Tuning a minibinder against a Xanthomonadaceae SPOR domain-containing protein

Target, a SPOR domain-containing protein from Xanthomonadaceae: MGILLQVASFASRENANRALSQLASAGIVGASVSDIVSGGRTLWRLRVAAEDHGRATELASRIAGLGFGRPQIVKD

Starting minibinder: SEKEILEIIELLEEIALRNPNKLLTLAKYARKKGLSESIVKAFERAAKEFRGGNFVSWAEKKLKAYEKSGKSLKELLKLVKEFKASQ

In silico complex, binder last:
Amino acid sequence: MGILLQVASFASRENANRALSQLASAGIVGASVSDIVSGGRTLWRLRVAAEDHGRATELASRIAGLGFGRPQIVKD
Amino acid sequence: SEKEILEIIELLEEIALRNPNKLLTLAKYARKKGLSESIVKAFERAAKEFRGGNFVSWAEKKLKAYEKSGKSLKELLKLVKEFKASQ
Repeated sequence: MGILLQVASFASRENANRALSQLASAGIVGASVSDIVSGGRTLWRLRVAAEDHGRATELASRIAGLGFGRPQIVKD
Repeated sequence: SEKEILEIIELLEEIALRNPNKLLTLAKYARKKGLSESIVKAFERAAKEFRGGNFVSWAEKKLKAYEKSGKSLKELLKLVKEFKASQ
């Protein structure tokens, strides 16, 4: 149980998976891709789990440094 | 059409994932090919929108407006495919 960061949404699952691979190459683990229907189309959400807020803050800064912008914390 | 919009967005995502600044290069390519300044400026802005996380919804709106103005998404898709193949 922890904190979930949403990194980005993509129109293509393949592109979401490419972004996930970029995170993995940078040593960021615990990323996942899931779909959602929004506005009548499927979007592919890239999310990363963090153990707590301190880890989430560090992870968000690392992800932003890779060029994705700062992830938002999502509630599940 | 909706399918062409989706394909263009997917290609722009692929270009941006390599380097968002490649979208600026795409803008220059589009200008050289004689496309309207509205789409050229949209490509110039696309790198910012990608980093900001609003890219898909923003791009969809821009492409719908482009098609509504009577311009061909089929021709635009062909241009983006040619650019990506050249990179």

All structures here are models, and every verdict on whether a change helps, hurts or leaves binding alone is computed rather than measured.

Round 1. L6A/E13T/R51E is predicted to make the binder hold the target far less tightly, and yields no reliable model of the complex. In the starting design, binder E13 on helix 1 lies against target F10, A11 and N15 and hydrogen-bonds to N15 and the A11 backbone, whereas binder L6 and R51 only graze the target. Threonine is probably too short to replace E13, though three simultaneous changes leave the blame unassigned. The start remains the working design.

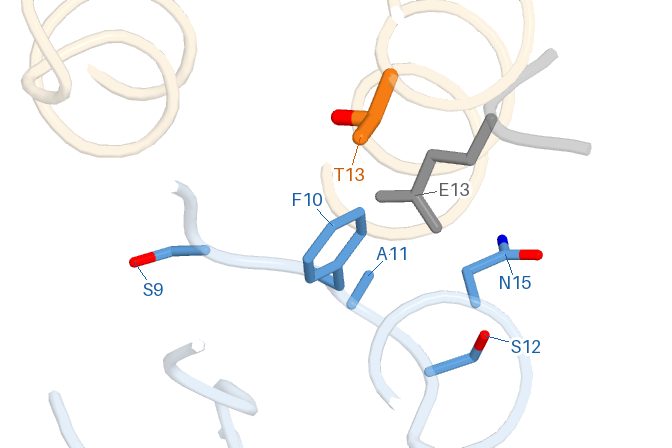
E13T beside target F10, A11 and N15, with the old side chain in gray, the new one in orange and target residues in blue. Throughout, dashed lines are the polar contacts of just the one model drawn; a bond that most other predictions lack is treated as absent in the text.

Round 2. The G52K variant's computed binding roughly parallels that of the working design. Binder G52, on helix 3, has no persistent contact, and the lysine just brushes target G69. Binder R51 gains a backbone-to-backbone hydrogen bond with that glycine and binder E10 settles against target A11, but these bring no clear benefit. Glycine stays.

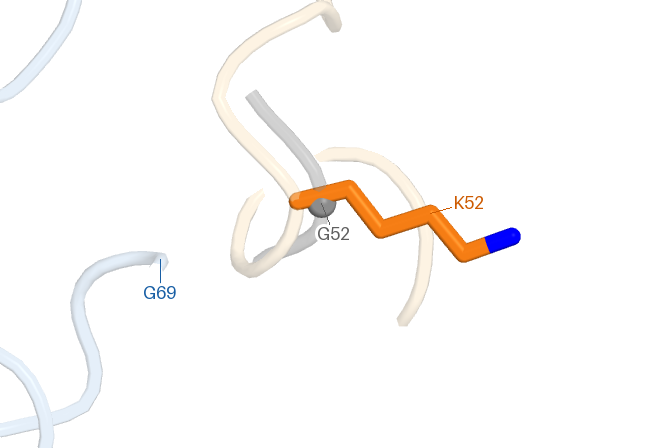
G52K near target G69.

Round 3. Set against the working design, L6V/E13L/E60V comes out far inferior in predicted binding, with no trustworthy placement on the target. Aliphatic side chains can reproduce neither binder E13's hydrogen bonds nor the salt bridge from binder E60, on helix 4, to target R41. Either loss could matter, as could shortening binder L6. The set is discarded.

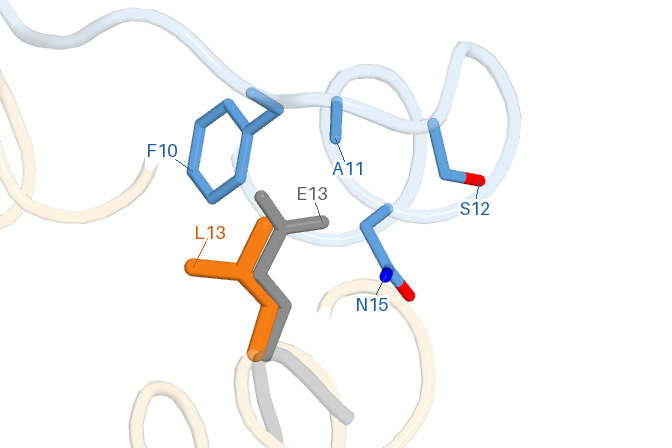
E13L, with the variant laid onto the earlier design's pose, beside target F10, A11, S12 and N15.

Round 4. E10L looks like a step backward in the model. Binder E10, on helix 1, rests on target S12 and hydrogen-bonds through its backbone to target N15. Leucine rests on target A11 and S12 but loses that bond. Further along, binder E13 stops packing against target N15, binder E14 loses its salt bridge to target R18, and binder L17 loses its backbone hydrogen bond to target Q22. That pattern suggests the helix has shifted slightly. We keep E10.

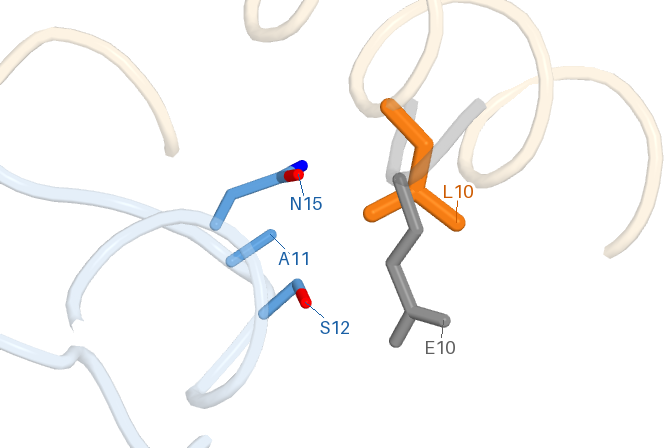
E10L among target A11, S12 and N15.

Round 5. L17E is expected to weaken the binder's grip drastically, and no dependable complex emerges. Binder L17, also on helix 1, nestles among target F10, N15, A19 and F68, a largely hydrophobic patch. A carboxylate there would presumably have to shed water with little compensation. Leucine is retained.

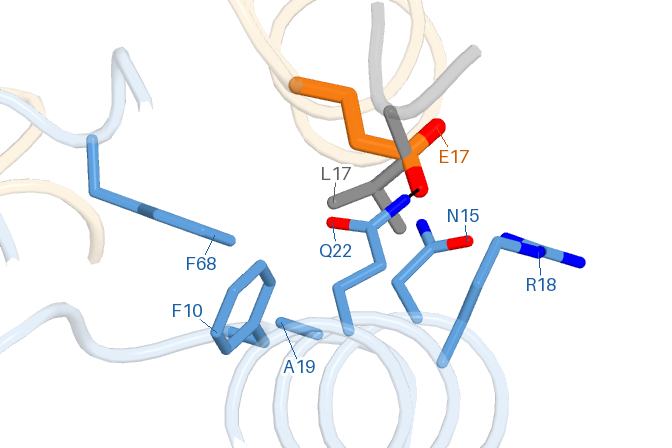
L17E facing target F10, N15, R18, A19, Q22 and F68.

Round 6. In predicted binding, L17M underperforms the working design. Methionine keeps the binder's contact with target F10 and N15 and reaches target R18, but gives up A19, F68 and the backbone hydrogen bond to Q22. Taken with the glutamate result, this suggests the patch needs both hydrophobicity and a shape like branched leucine's. L17 stays.

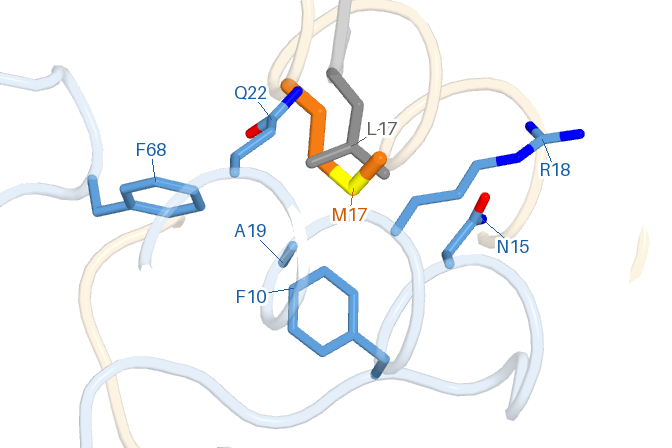
L17M with target F10, N15, R18, A19, Q22 and F68.

Round 7. Compared with the working design, L6T is computed to bind better. Binder L6, early in helix 1, only skims target A11 and R41, while threonine hydrogen-bonds to R41. A small hydroxyl-bearing side chain plausibly suits the neighborhood of an arginine better than a leucine with little to bury itself against. L6T enters the working design.

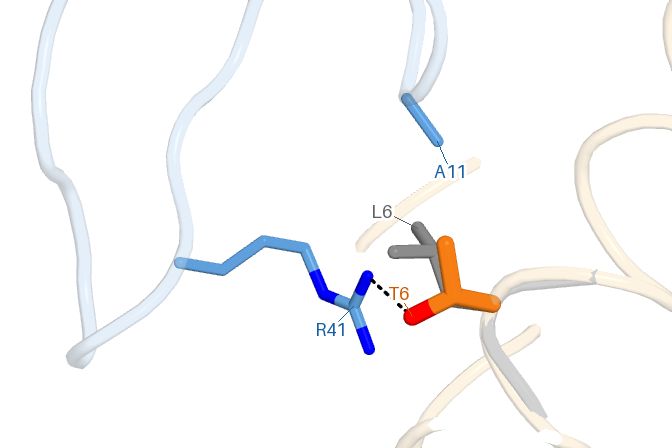
L6T next to target A11 and R41.

Round 8. E13G looks like a major setback for predicted binding, leaving no credible docked structure. Glycine removes the side chain that covers target F10, A11 and N15 and hydrogen-bonds there, and it may also destabilize the binder's helix. This time the loss can be pinned on binder position 13 alone, and E13 is kept.

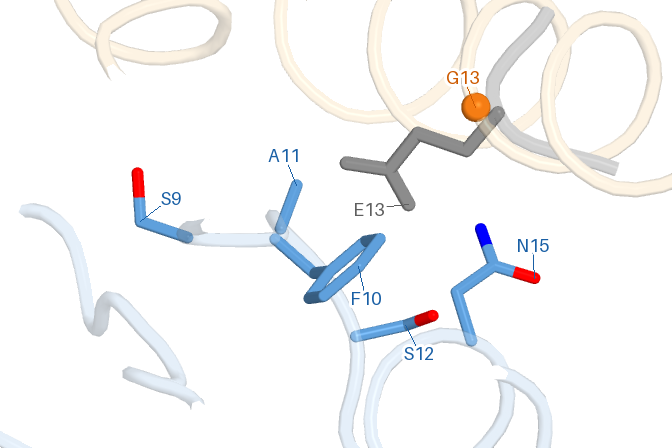
E13G alongside target S9, F10, A11, S12 and N15.

Round 9. With E13L alone, the binder is predicted to attach far less tightly, and again cannot be placed reliably. Leucine offers bulk and favors a helix, but cannot hydrogen-bond to target N15 or the A11 backbone, so filling the space appears insufficient. This change by itself could account for round 3. It is dropped.

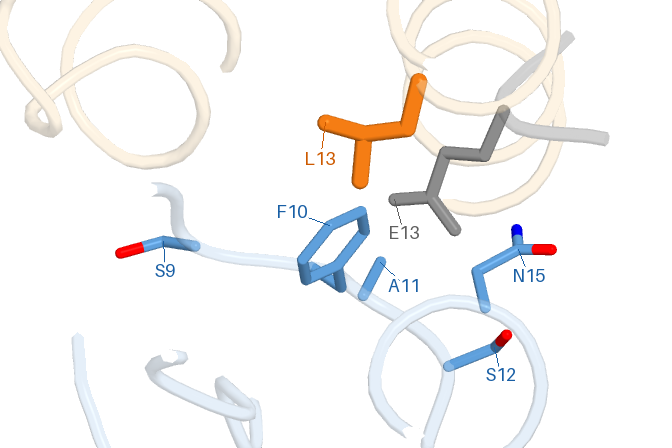
E13L beside target S9, F10, A11, S12 and N15.

Round 10. The R18K/F50W/K78E variant outperforms the working design in computed binding. Binder positions 18, on helix 1, and 78, on helix 5, make no lasting target contact before or after. Binder position 50, on helix 3, lies against target F10 as either phenylalanine or tryptophan. The larger ring may cover that hydrophobic surface better, but no variant isolates it, so the credit belongs to the set. All three changes are carried forward.

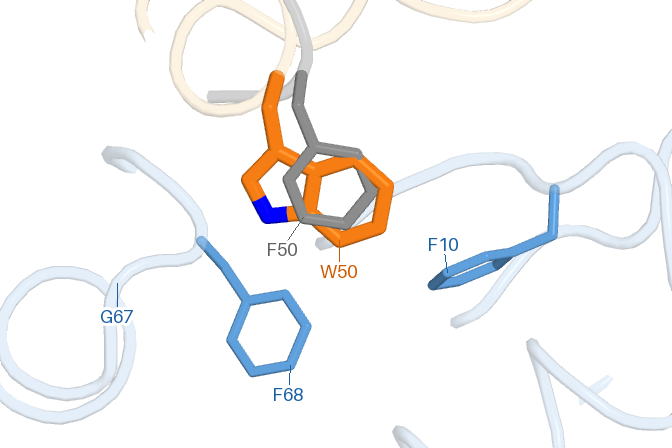
F50W near target F10, G67 and F68.

Round 11. Against the updated working design, T6Q/W50N/K84L is predicted to be the weaker binder. Binder Q6 keeps a hydrogen bond to target R41 and adds one to the target A11 backbone, while binder E13 gains one to the target S12 backbone. However, binder N50 no longer reaches target F10, and binder L17 loses target F68. Binder position 84, on helix 5, stays clear of the target. Lost hydrophobic packing may outweigh the added polar contacts, although the changes are not separated. None is adopted.

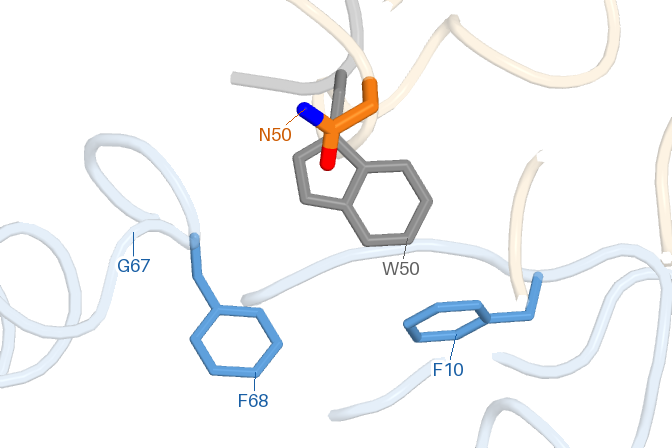
W50N shown with target F10, G67 and F68.

Round 12. E10R/E14K/E60D looks like a long step backward computationally. Binder R10 preserves the contacts with target S12 and N15, and binder D60 still forms a salt bridge with target R41. The visible loss is at binder position 14 on helix 1: glutamate lies along target R18 and pairs with its charge, whereas lysine only brushes the target's own E14 and N15. Added positive charge near that arginine is a likely culprit, though not an isolated one. The working design stands.

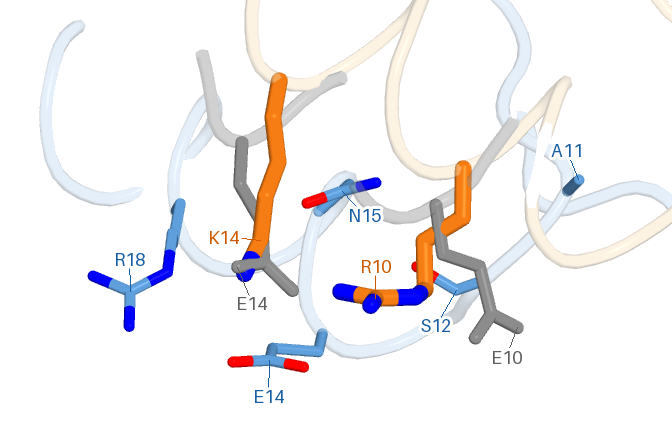
E10R/E14K near target A11, S12, E14, N15 and R18.

Round 13. E10L, now made on the updated working design, is predicted to loosen binding greatly. Leucine again sits on target A11 and S12 without the backbone hydrogen bond to N15, and this time binder I9 loses its contact with target A11. Leucine has the same backbone atoms as glutamate, so the repeated loss of that bond points to altered seating of the helix. E10 remains.

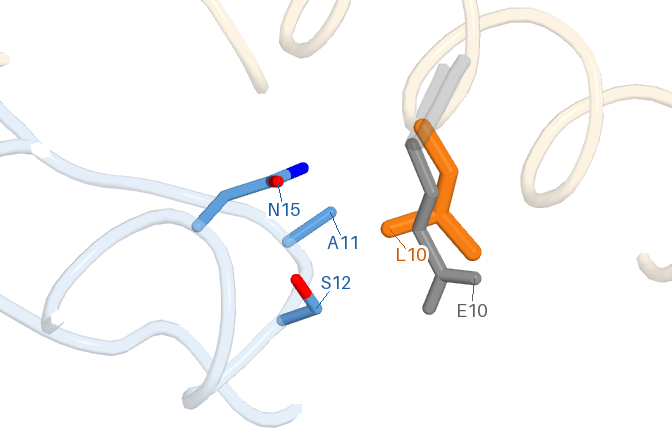
E10L with target A11, S12 and N15.

Round 14. G52K, retried on the present working design, gives computed binding on a par with it. Neither glycine nor lysine holds a contact with the target here. Binder position 52 seems to lie at the margin of the site, where lysine is tolerated but adds little. The change is not taken up.

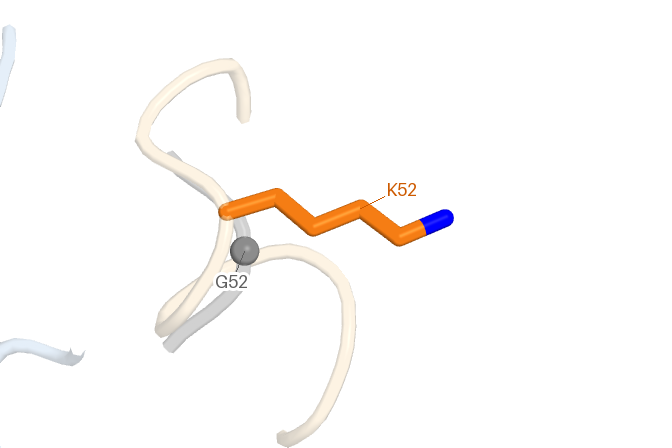
G52K, with no target residue close enough to draw.

Round 15. Relative to the working design, E13K is far inferior in predicted binding and finds no convincing position on the target. Lysine is long and polar, but its amine donates hydrogen bonds where binder E13's carboxylate accepts them. The target's A11 backbone and N15 probably need an acceptor facing them. Glutamate is retained.

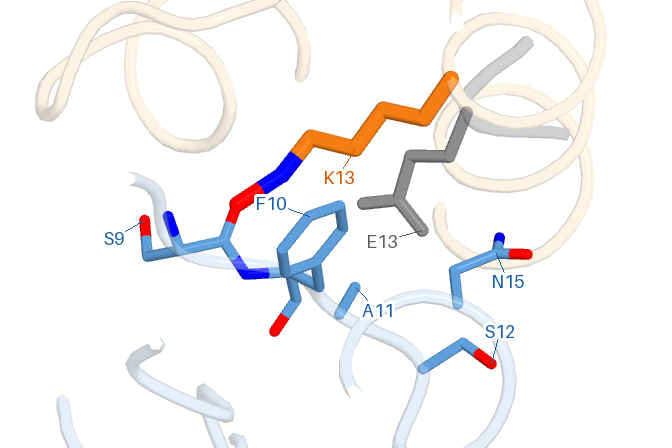
E13K facing target S9, F10, A11, S12 and N15.

Round 16. E13Y/E14H/V56Q looks much worse in the calculation, with no reliable bound arrangement. It replaces binder E13 with a bulky ring, removes the charge with which binder E14 pairs with target R18, and puts an amide at binder position 56 on helix 4, where valine fits against target F10, A11 and L43. Each could plausibly hurt, and their shares cannot be told apart. All are set aside.

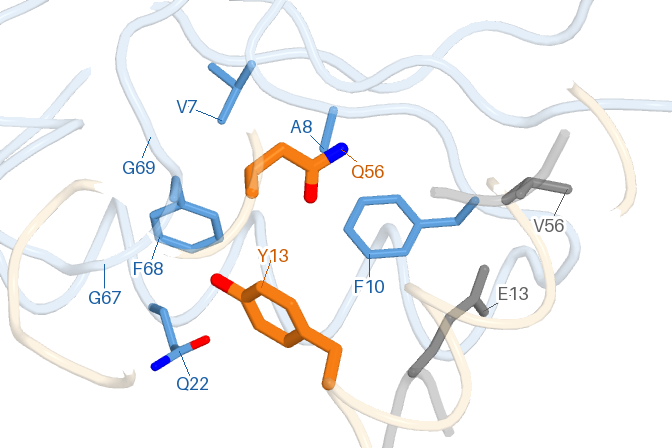
E13Y/V56Q with target residues including F10, Q22, G67, F68 and G69.

Round 17. E4I is predicted to make the binder hold the target more tightly. Binder position 4, near the start of helix 1, has no sustained target contact as either residue, and binder E2 actually loses its salt bridge to target R41. The contacts do not explain the gain; an effect on the binder's own packing or charge is only a guess. E4I joins the working design.

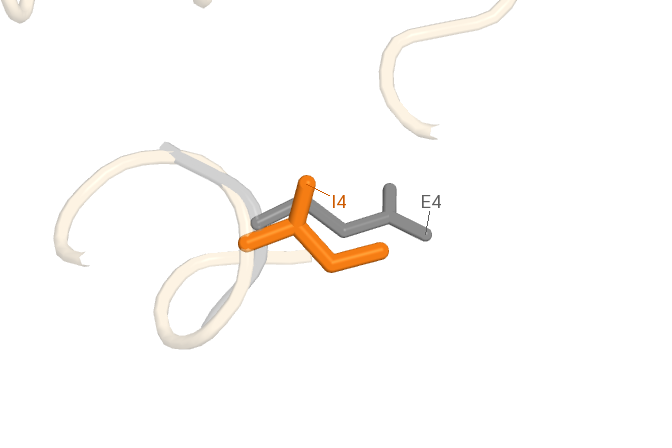
E4I, with no target residue near enough to be shown.

Round 18. The P20M variant falls far short of the working design in modelled binding. Both proline and methionine at this binder position on helix 2 merely graze target G67, and binder E14 stops lying against target R18. That is little to explain so large a drop. Proline may fix the turn between the binder's first two helices, helping to position the first. P20 stays.

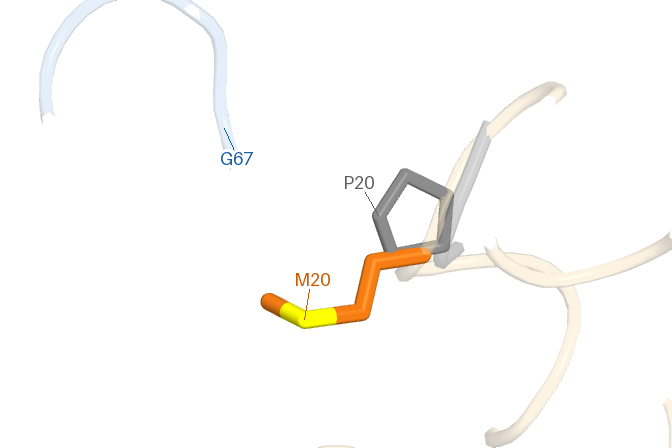
P20M near target G67.

Round 19. Next to the working design, E13D is computed to bind far worse. Aspartate still touches target F10 and N15, but loses contact with A11 and the hydrogen bonds to its backbone and to N15. Binder E10 moves against target A11, while binder E14 no longer packs along target R18. With the charge unchanged and the side chain one methylene shorter, reach appears to matter as well as chemistry. E13 is kept.

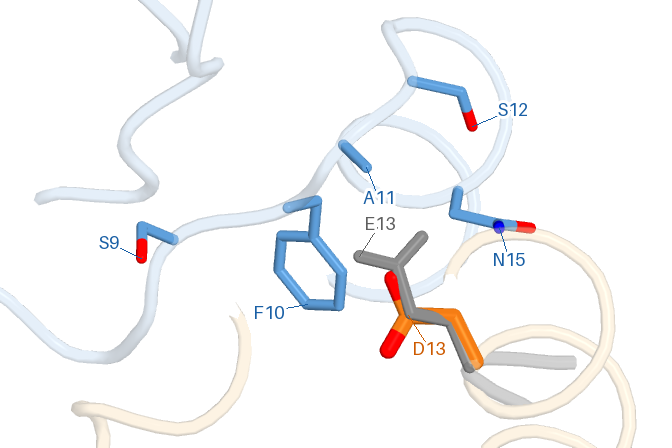
E13D beside target S9, F10, A11, S12 and N15.

The best design overall is the working design from round 17, carrying E4I/L6T/R18K/F50W/K78E. It is predicted to bind far better than the start, with a confidently modelled interface in which binder W50 touches both target F10 and F68, and binder R51 rests on target G69.

Final minibinder: SEKIITEIIELLEEIALKNPNKLLTLAKYARKKGLSESIVKAFERAAKEWRGGNFVSWAEKKLKAYEKSGKSLKELLELVKEFKASQ

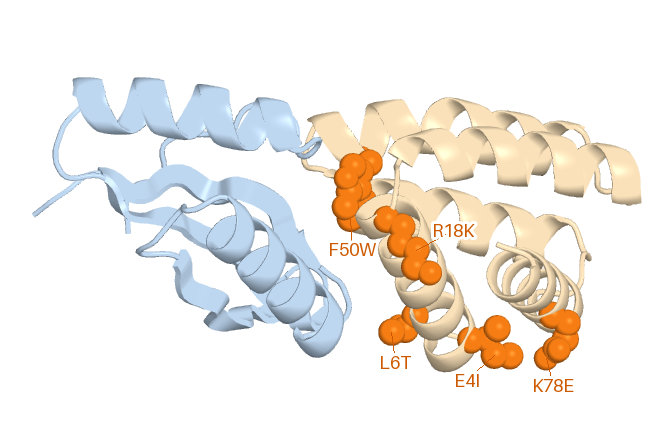
The whole final complex, with the target in pale blue, the binder in pale orange and side chains that differ from the start as orange spheres.

For this target, the predictions favor a glutamate at binder position 13, apparently because it can both lie across target F10 and accept hydrogen bonds from target N15 and the A11 backbone. Glycine, leucine, lysine and even aspartate each bring a large predicted loss. Around it they favor hydrophobic cover: leucine at binder position 17 against target F10, A19 and F68, and an aromatic at position 50, with tryptophan in the best design. Binder V56 and I9 complete the packing around target A11, though neither was changed alone.

At the edges, the models favor polar partners for the target's arginines: binder T6 and an acidic residue at position 60 for target R41, and binder E14 for target R18. Of these, only threonine's benefit was isolated. They also favor keeping binder E10 and P20, which may help seat helix 1, and isoleucine at position 4, for reasons the contacts do not reveal. The things to avoid, on these predictions, are any of the tested replacements for binder E13, glutamate or methionine at 17, leucine at 10, methionine at 20 and, more tentatively, a small polar residue at 50 or positive charge facing target R18.